Client: The target is a PqqD family protein from Candidatus Thiomargarita nelsonii, possibly just one domain of it. Its site mixes acidic side chains with hydrophobic patches. How can an antibody Fv cover the patches while satisfying the charges?

Target: MKTNKPSRKSDILLQEIGNEVFLYDPSKGNLHVLNPTAILVWNQCDGEHTLTEIEENLRENFQVADEIELHSDVIEIVQNFTELGVLSNNEVING

Starting Fv: VH: QVQLVQSGAEVKKPGASVKVSCKASGYRFTYFSMNWVRQATGQGLEWMGGMVLYNGKTGYAQKFQGRVTMTTNTAISTAYMELSSLRSEDTAVYYCVRTPSAGGLVPKTDTDDPWGQGTLVTVSS VL: QSVLTQPPSASGTPGQRVTISCSGSSSKFRGYIVSWYQQLPGTAPKLLIYSDNFRASGVPDRFSGSKSGTSASLAIGGLQSEDEADYYCAAQDRRLGYLLVFGGGTRLTVL

Modelled complex:
């Protein structure tokens, strides 16, 4: 599971409208609002990064308290992307 | 620079409502949560409620449930707090304060002061 | 409903180190992130420490925060007369993102 490299579907668009950032799925006509952490995870879902590597990139860009279990946050975000159907057929992530 | 600028002081009679604005600048408005906090003279800070700005999810302190409404206009990066059925004990300085959004992470490039300057609301008969 | 307990007062002399505690009442505190605010007389509060132990922009490194178990601490080293202020801890449920609770505040006197 940690060696899987999540990959976004090629037709999913990341759009900024006003001060909000969305994933737009033109095949379903759905919009999904993202927070800053989810935006960074989305940009790393290029098929080239493991969940561990995505976690390391978050630590480089965000202040993370020592007691925070960031690995579970990354898994939760990727699972949400999987449930939204915006990733290419990846297995359900369980950490 | 990050800045939260609030509307000016208000004088109200008991039973009236007040709506305080808080305009944000210098950062991406929806990347954070916005909170409203009040402080009566000589007292501590009292959280009234907050909103996760990227999805609009809102929570109010139980003490204010039914009297407070928090809204936003994201196109102009502005948050609002409306408190109804005012009483003399609602006399306080009201602050907006930015906090981390859901997930609790703060971008390393954005560690500025997250408080507005405060809005004095005086409720007197 | 969570309660954050701070000592109502603290004191020190210039050059000393002072520690202000912030105790949560439940194990839920472990899932919270802690911030610390300074309020000088007649002014709005100012962020000192966020996400448990990170200093806000422009805050000297003599201010430090820590969190362990159900408690958090603010330490002020090299105490200066301008540090005389009220200090508040606050905790946020990072999963909810909107819940914020304050401690009762600690009045620091510099003798």
């Amino acid at each position: 599971m940690k060696t899987n490299k999540p990959s976004r579907k090629s037709d999913i668009l990341l759009q900024e409208i006003g001060n909000e950032v969305f994933l737009y799925d033109p095949s379903k006509g759905n919009l999904h609002v993202l927070n800053p952490t989810a935006i960074l995870v989305w940009n790393q879902c290029d098929g080239e990064h493991t969940l561990t590597e995505i976690e390391e990139n978050l630590r480089e860009n965000f202040q993370v308290a020592d007691e925070i279990e960031l690995h579970s946050d990354v898994i939760e975000i990727v699972q949400n992307f999987t449930e939204l159907g915006v990733l290419s057929n990846n297995e359900v992530i369980n950490g | 620079q990050v800045q939260l600028v609030q509307s000016g002081a208000e004088v109200k009679k008991p039973g009236a409502s007040v709506k305080v604005s808080c305009k944000a600048s210098g950062y991406r408005f929806t990347y954070f949560s916005m909170n409203w906090v009040r402080q009566a003279t000589g007292q501590g800070l009292e959280w009234m409620g907050g909103m996760v700005l990227y999805n609009g999810k809102t929570g109010y302190a139980q003490k204010f449930q039914g009297r407070v409404t928090m809204t936003t206009n994201t196109a102009i990066s502005t948050a609002y707090m409306e408190l109804s059925s005012l009483r003399s004990e609602d006399t306080a300085v009201y602050y907006c304060v930015r906090t981390p959004s859901a997930g609790g992470l703060v971008p390393k490039t954005d560690t500025d002061d997250p408080w507005g300057q405060g809005t004095l609301v005086t409720v007197s008969s | 409903q969570s309660v954050l307990t701070q000592p109502p007062s603290a004191s020190g002399t210039p050059g000393q180190r002072v520690t202000i505690s912030c105790s949560g009442s439940s194990s839920k505190f472990r899932g919270y992130i802690v911030s610390w605010y300074q309020q000088l007389p007649g002014t709005a509060p100012k962020l000192l420490i966020y996400s448990d132990n990170f200093r806000a922009s422009g805050v000297p490194d003599r201010f430090s925060g820590s969190k362990s178990g159900t408690s958090a601490s603010l330490a002020i080293g090299g105490l200066q007369s301008e540090d005389e202020a009220d200090y508040y801890c606050a905790a946020q449920d990072r999963r909810l993102g909107y819940l914020l609770v304050f401690g009762g505040g600690t009045r620091l006197t510099v003798l």

Consultant: Every structure and outcome here is a prediction, with no measured affinity behind it. HC and LC mark the antibody's heavy and light chains, each numbered sequentially; unmarked residues are the target's.

Client: How does a candidate with HC Leu105 to Pro and LC Phe54 to Tyr fare against the start?

Consultant: It is predicted to fare worse. HC Leu105 rests against Thr37, Phe62, Val64 and Leu70, and LC Phe54 against Gln63 and Val64. The candidate has no reliable placement; proline may distort CDR-H3, but neither mutation is isolated.

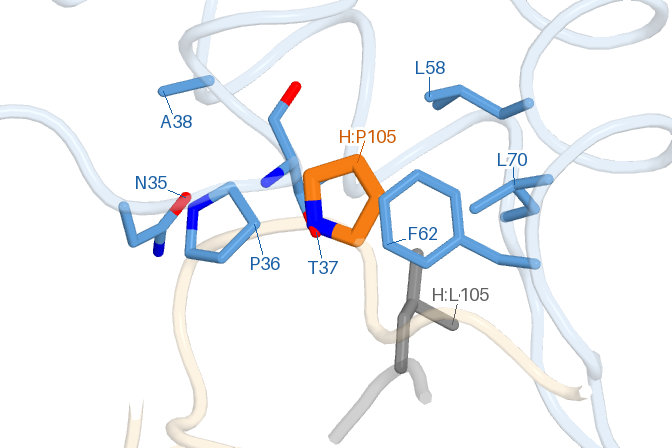
HC Leu105 to Pro, overlaid on the earlier pose near Thr37, Phe62 and Leu70, with the old side chain gray, the new orange and target residues blue. Here and below, any dashes link polar atoms that lie close in one sampled model; the text counts only contacts that most of the models share.

Client: True or false: HC Tyr31 to Gly with HC Tyr54 to His strengthens binding.

Consultant: False; predicted binding is essentially unchanged. Glycine gives up the packing on Pro36 and Ile39, and histidine keeps Val33 and Asn35 but loses Leu34. The antibody shifts, perhaps compensating as HC Arg28 reaches Asn19 and Val21 and HC Thr30 hydrogen-bonds to Glu20.

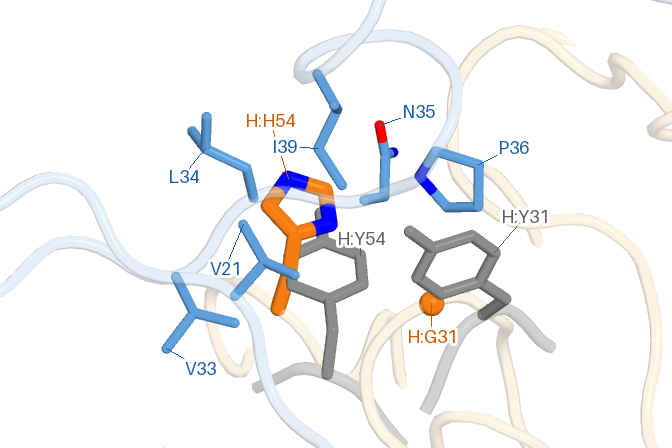
HC Tyr31 to Gly and HC Tyr54 to His, near Val33, Asn35 and Pro36.

Client: Is HC Phe29 to Tyr with HC Lys108 to Thr harmful or helpful?

Consultant: Harmful, as modelled. HC Phe29 lies against Asn19, while HC Lys108 runs along Glu60 to Gln63 and hydrogen-bonds to the backbone of Arg59 and Glu60. Threonine lacks that reach and charge, a plausible cause, though the candidate's pose is too uncertain to read.

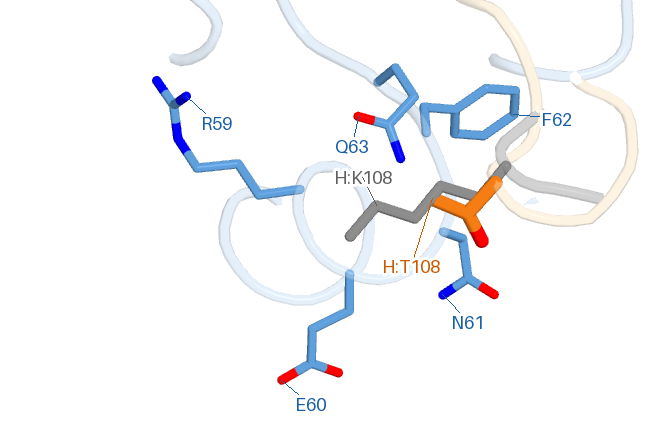
HC Lys108 to Thr, beside Arg59 through Gln63.

Client: Would HC Tyr31 to Phe with LC Asp52 to Asn be worth keeping?

Consultant: Yes, predicted binding improves, making this the running best. HC Phe31 adds Val21 to its contacts with Pro36 and Ile39. LC Asp52 sits near the like-charged Glu67, whereas neutral asparagine hydrogen-bonds to it. Either change could be responsible.

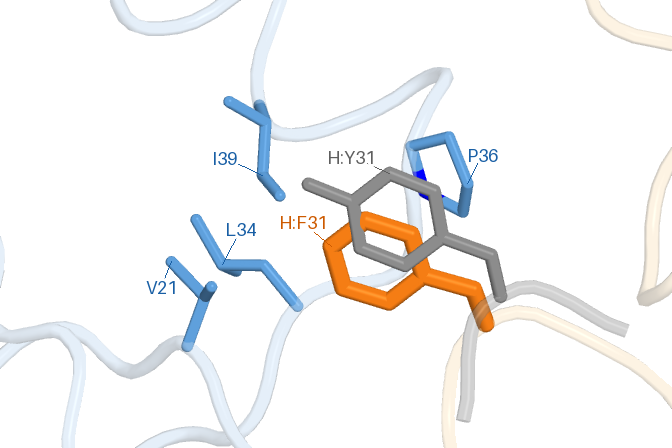
HC Tyr31 to Phe, near Val21, Pro36 and Ile39.

Client: Does HC Phe31 to Asp give a stronger binder than the running best, or a weaker one?

Consultant: Neither; it is expected to bind equivalently. Aspartate keeps only Pro36, but new salt bridges from LC Arg95 to Asp73 and Glu76 may offset the loss. Phenylalanine stays.

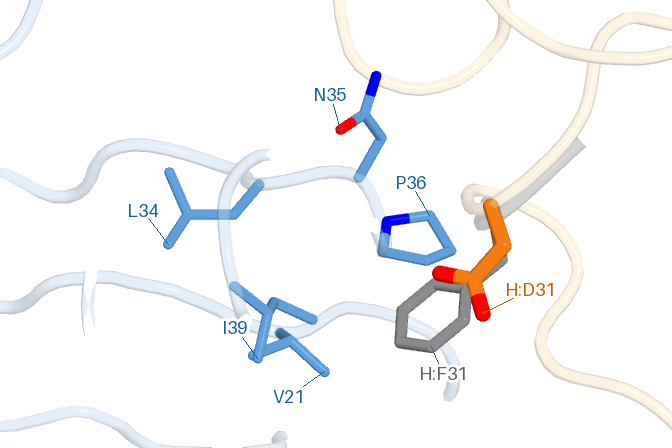
HC Phe31 to Asp, near Val21, Pro36 and Ile39.

Client: Tag HC Pro107 to Tyr with LC Ile33 to Trp: better, worse or tie.

Consultant: Worse, by a large predicted margin. HC Pro107 sits against Phe62 and LC Ile33 grazes Ile68. No dependable pose emerges with the two large rings, so crowding is only a guess.

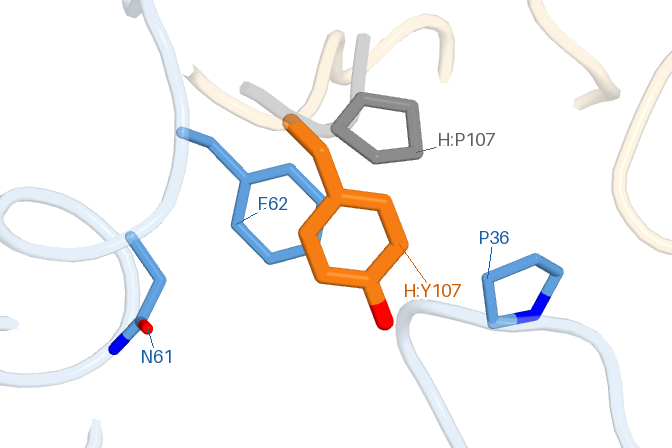
HC Pro107 to Tyr, near Pro36, Asn61 and Phe62.

Client: How does HC Asp113 to Phe fare?

Consultant: Better in the predictions, and it becomes the running best. Neither residue consistently touches the target, so contacts do not explain it. Removing a negative charge might suit this acidic site, or CDR-H3 might settle differently.

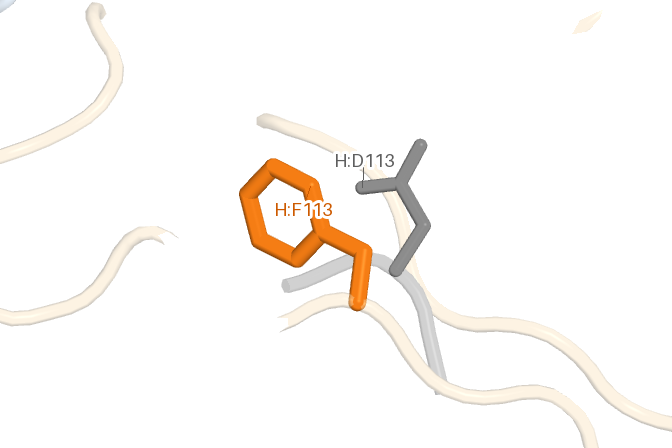
HC Asp113 to Phe, with no target residue close enough to draw.

Client: True or false: HC Tyr54 to Leu strengthens binding.

Consultant: False; computed binding gets weaker. Leucine retains Val33 and Asn35 and also touches Leu34, so lost contacts are not the reason. A flat ring may fit this surface better.

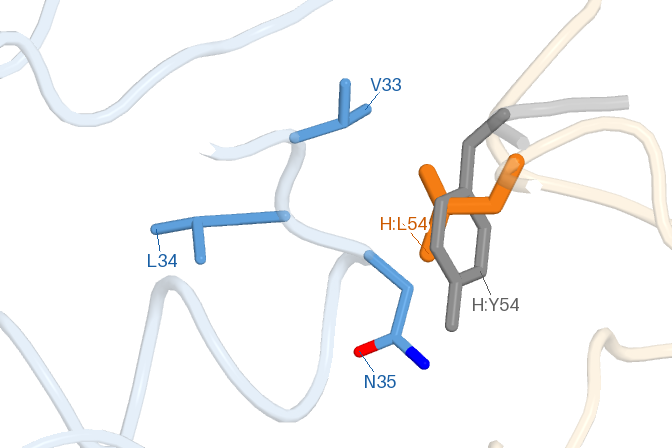
HC Tyr54 to Leu, beside Val33, Leu34 and Asn35.

Client: Is HC Phe31 to Ile harmful or helpful?

Consultant: Harmful, by prediction. Isoleucine keeps Pro36 but loses Val21 and Ile39. Aspartate loses them too, but here no new salt bridges appear, which may explain the difference.

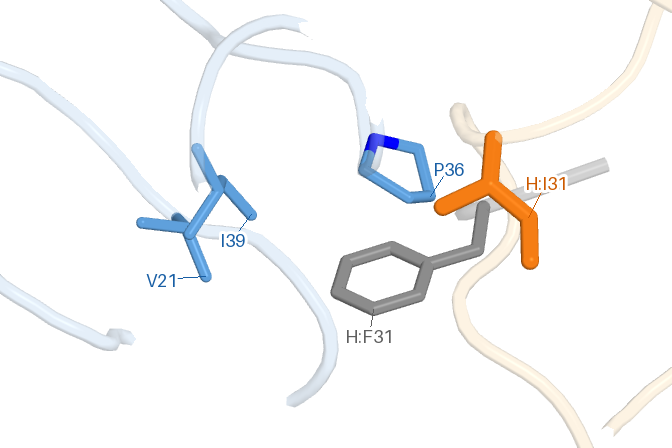
HC Phe31 to Ile, near Val21, Pro36 and Ile39.

Client: Would HC Leu105 to Tyr be worth keeping?

Consultant: Yes, modelled binding improves, giving a new running best. Tyrosine keeps Thr37, Phe62, Val64 and Leu70, extends to Ile68, and hydrogen-bonds to Asp73. A ring tipped with a hydroxyl seems suited to a hydrophobic pocket with an acidic rim. LC Lys67 also gains a salt bridge to Glu67.

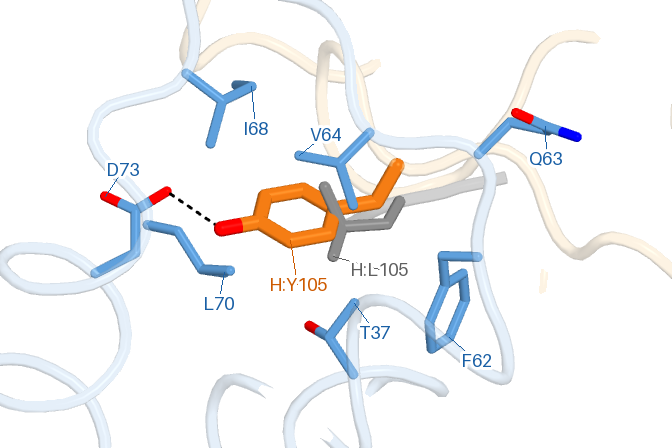
HC Leu105 to Tyr, among Phe62, Val64, Ile68, Leu70 and Asp73.

Client: Is the candidate with HC Thr30 to Arg and HC Gly104 to Leu stronger or weaker?

Consultant: Much weaker, as predicted. HC Arg30 trades threonine's hydrogen bond to the Asn19 backbone for contact with Glu20. HC Leu104 touches Val64 and Ile68 but loses glycine's backbone bond to Ala65. HC Phe29 and LC Asn52 lose their hydrogen bonds too, so new packing apparently fails to cover the cost.

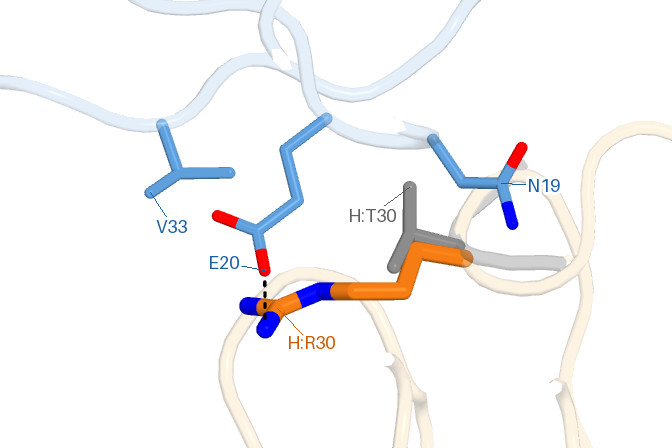
HC Thr30 to Arg, near Asn19, Glu20 and Val33.

Client: Better, worse or tie for HC Gly104 to Phe?

Consultant: Far worse in the model. The ring reaches Ile68 and Asp73, but the backbone bond to Ala65 goes, as does the LC Lys67 salt bridge. A side chain here probably holds the two backbones apart.

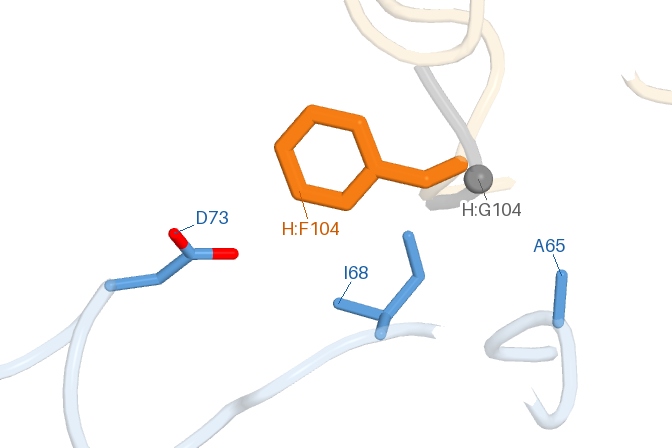
HC Gly104 to Phe, near Ala65, Ile68 and Asp73.

Client: How does LC Gly31 to Arg fare?

Consultant: About equally, by prediction, so the running best stands. Glycine only brushes Glu67, and arginine finds no lasting partner. An opposite charge nearby does not guarantee a salt bridge.

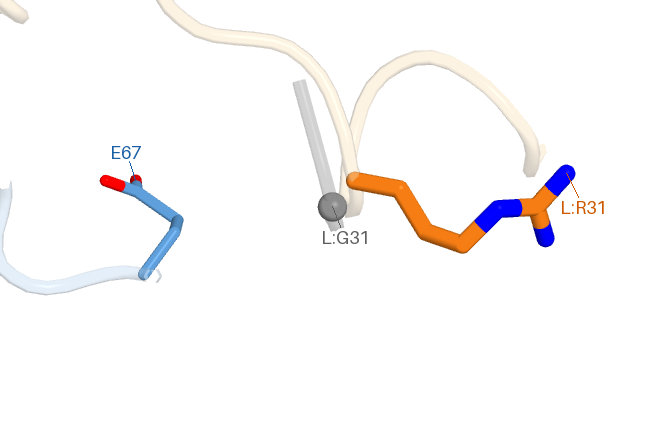
LC Gly31 to Arg, near Glu67.

Client: True or false: HC Ser101 to Arg with LC Tyr50 to Ser strengthens binding.

Consultant: False; predicted binding falls sharply. Where HC Ser101 skims Asn35 and Pro36, arginine presses on both and hydrogen-bonds to Asn35 and Thr37. However, LC Ser50 abandons Gln63, and HC Phe29 loses its backbone bond to Asn19. Either mutation could be responsible.

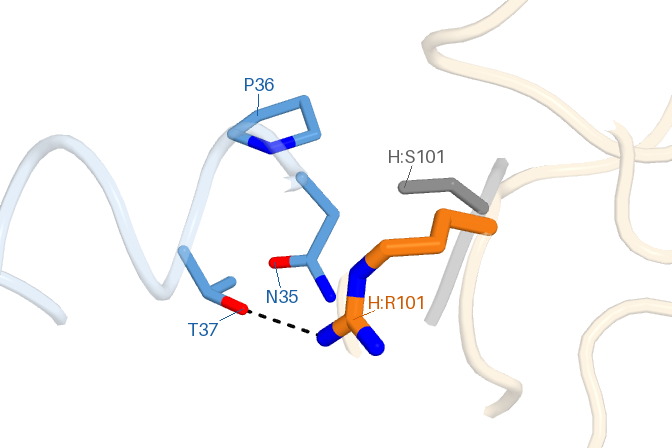
HC Ser101 to Arg, beside Asn35, Pro36 and Thr37.

Client: Is LC Ser51 to Tyr harmful or helpful?

Consultant: It is expected to be harmful. Tyrosine turns a glancing contact with Ala65 into real packing, but the LC Lys67 salt bridge to Glu67 disappears. The bulk may displace that target loop.

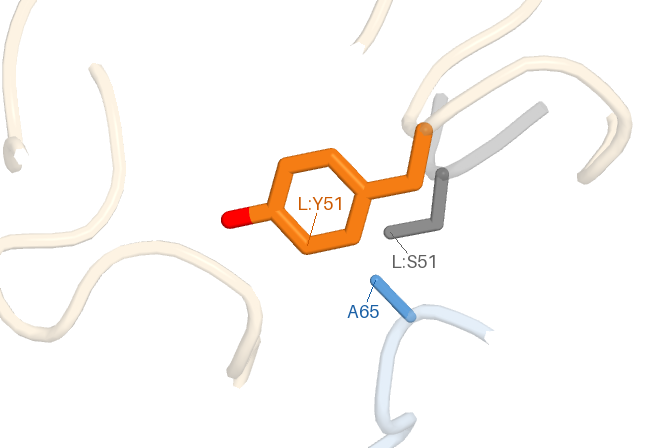
LC Ser51 to Tyr, beside Ala65.

Client: Would HC Phe31 to Asp with HC Tyr105 to Leu be worth keeping?

Consultant: No, computed binding declines steeply. HC Asp31 loses Val21 and Ile39, HC Leu105 loses Ile68 and Asp73, and the LC Lys67 salt bridge goes. The earlier single mutations point toward the missing tyrosine, although aspartate's compensating salt bridges are also absent.

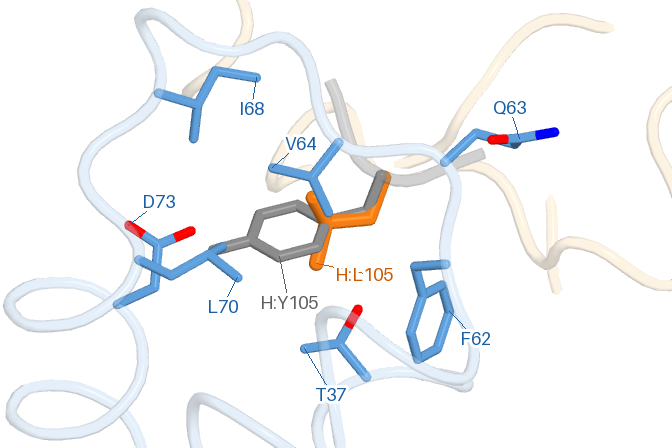
HC Tyr105 to Leu, among Phe62, Val64, Ile68, Leu70 and Asp73.

Client: Stronger or weaker with HC Phe29 to Tyr and HC Tyr54 to Phe?

Consultant: Weaker, as modelled. HC Tyr29 still holds Asn19, and HC Phe54 still covers Val33, Leu34 and Asn35. One hydroxyl is added and another removed, but the unchanged contacts leave the decline unexplained.

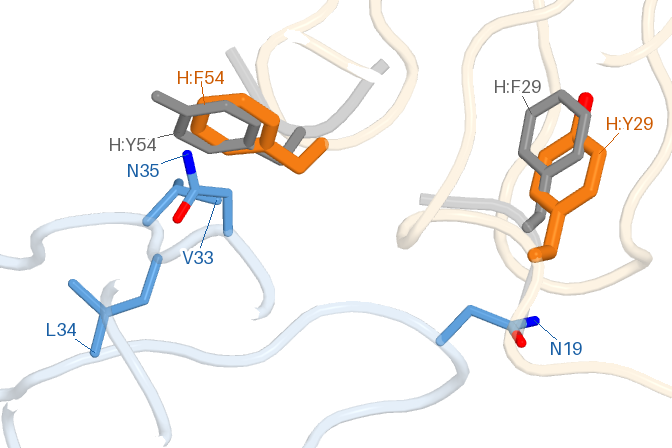
HC Phe29 to Tyr and HC Tyr54 to Phe, near Asn19, Val33, Leu34 and Asn35.

Client: Better, worse or tie for HC Gly104 to Ser?

Consultant: Worse, by prediction. Serine touches Ile68 but loses the backbone bond to Ala65, and the LC Lys67 salt bridge breaks. Even a small side chain seems too much here.

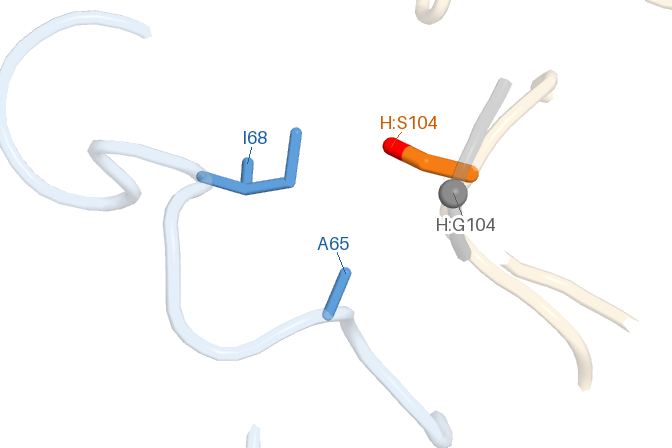
HC Gly104 to Ser, near Ala65 and Ile68.

Client: Which design is best overall?

Consultant: The one carrying HC Tyr31 to Phe, HC Leu105 to Tyr, HC Asp113 to Phe and LC Asp52 to Asn. It is predicted to bind far better than the start, with a confidently modelled interface.

Final Fv: VH: QVQLVQSGAEVKKPGASVKVSCKASGYRFTFFSMNWVRQATGQGLEWMGGMVLYNGKTGYAQKFQGRVTMTTNTAISTAYMELSSLRSEDTAVYYCVRTPSAGGYVPKTDTDFPWGQGTLVTVSS VL: QSVLTQPPSASGTPGQRVTISCSGSSSKFRGYIVSWYQQLPGTAPKLLIYSNNFRASGVPDRFSGSKSGTSASLAIGGLQSEDEADYYCAAQDRRLGYLLVFGGGTRLTVL

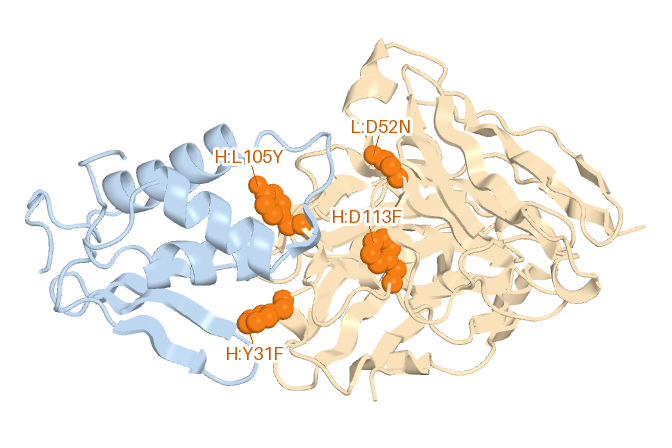
The final complex, with the target pale blue, the binder pale orange and side chains changed from the start as orange spheres.

Client: So what does this target want from a binder?

Consultant: The predictions favor a CDR-H3 that hydrogen-bonds backbone to backbone, with HC Gly104 on Ala65, HC Val106 on Gln63 and HC Lys108 on Asn61. Within it, HC Tyr105 fills the hydrophobic pocket and reaches Asp73, while HC Pro107 covers Phe62.

Elsewhere, HC Arg28 pairs with Glu16, and HC Phe29 and HC Thr30 hold Asn19. Rings suit HC position 54 and the more tolerant HC position 31. Glu67 is met by neutral LC Asn52 and positive LC Lys67, and HC Phe113 is favored without touching the target.

The predictions discourage any side chain tried at HC position 104, bulk at LC position 51 and, less certainly, an acid facing Glu67. Above all, they disfavor extra packing that costs a backbone hydrogen bond or the Glu67 salt bridge.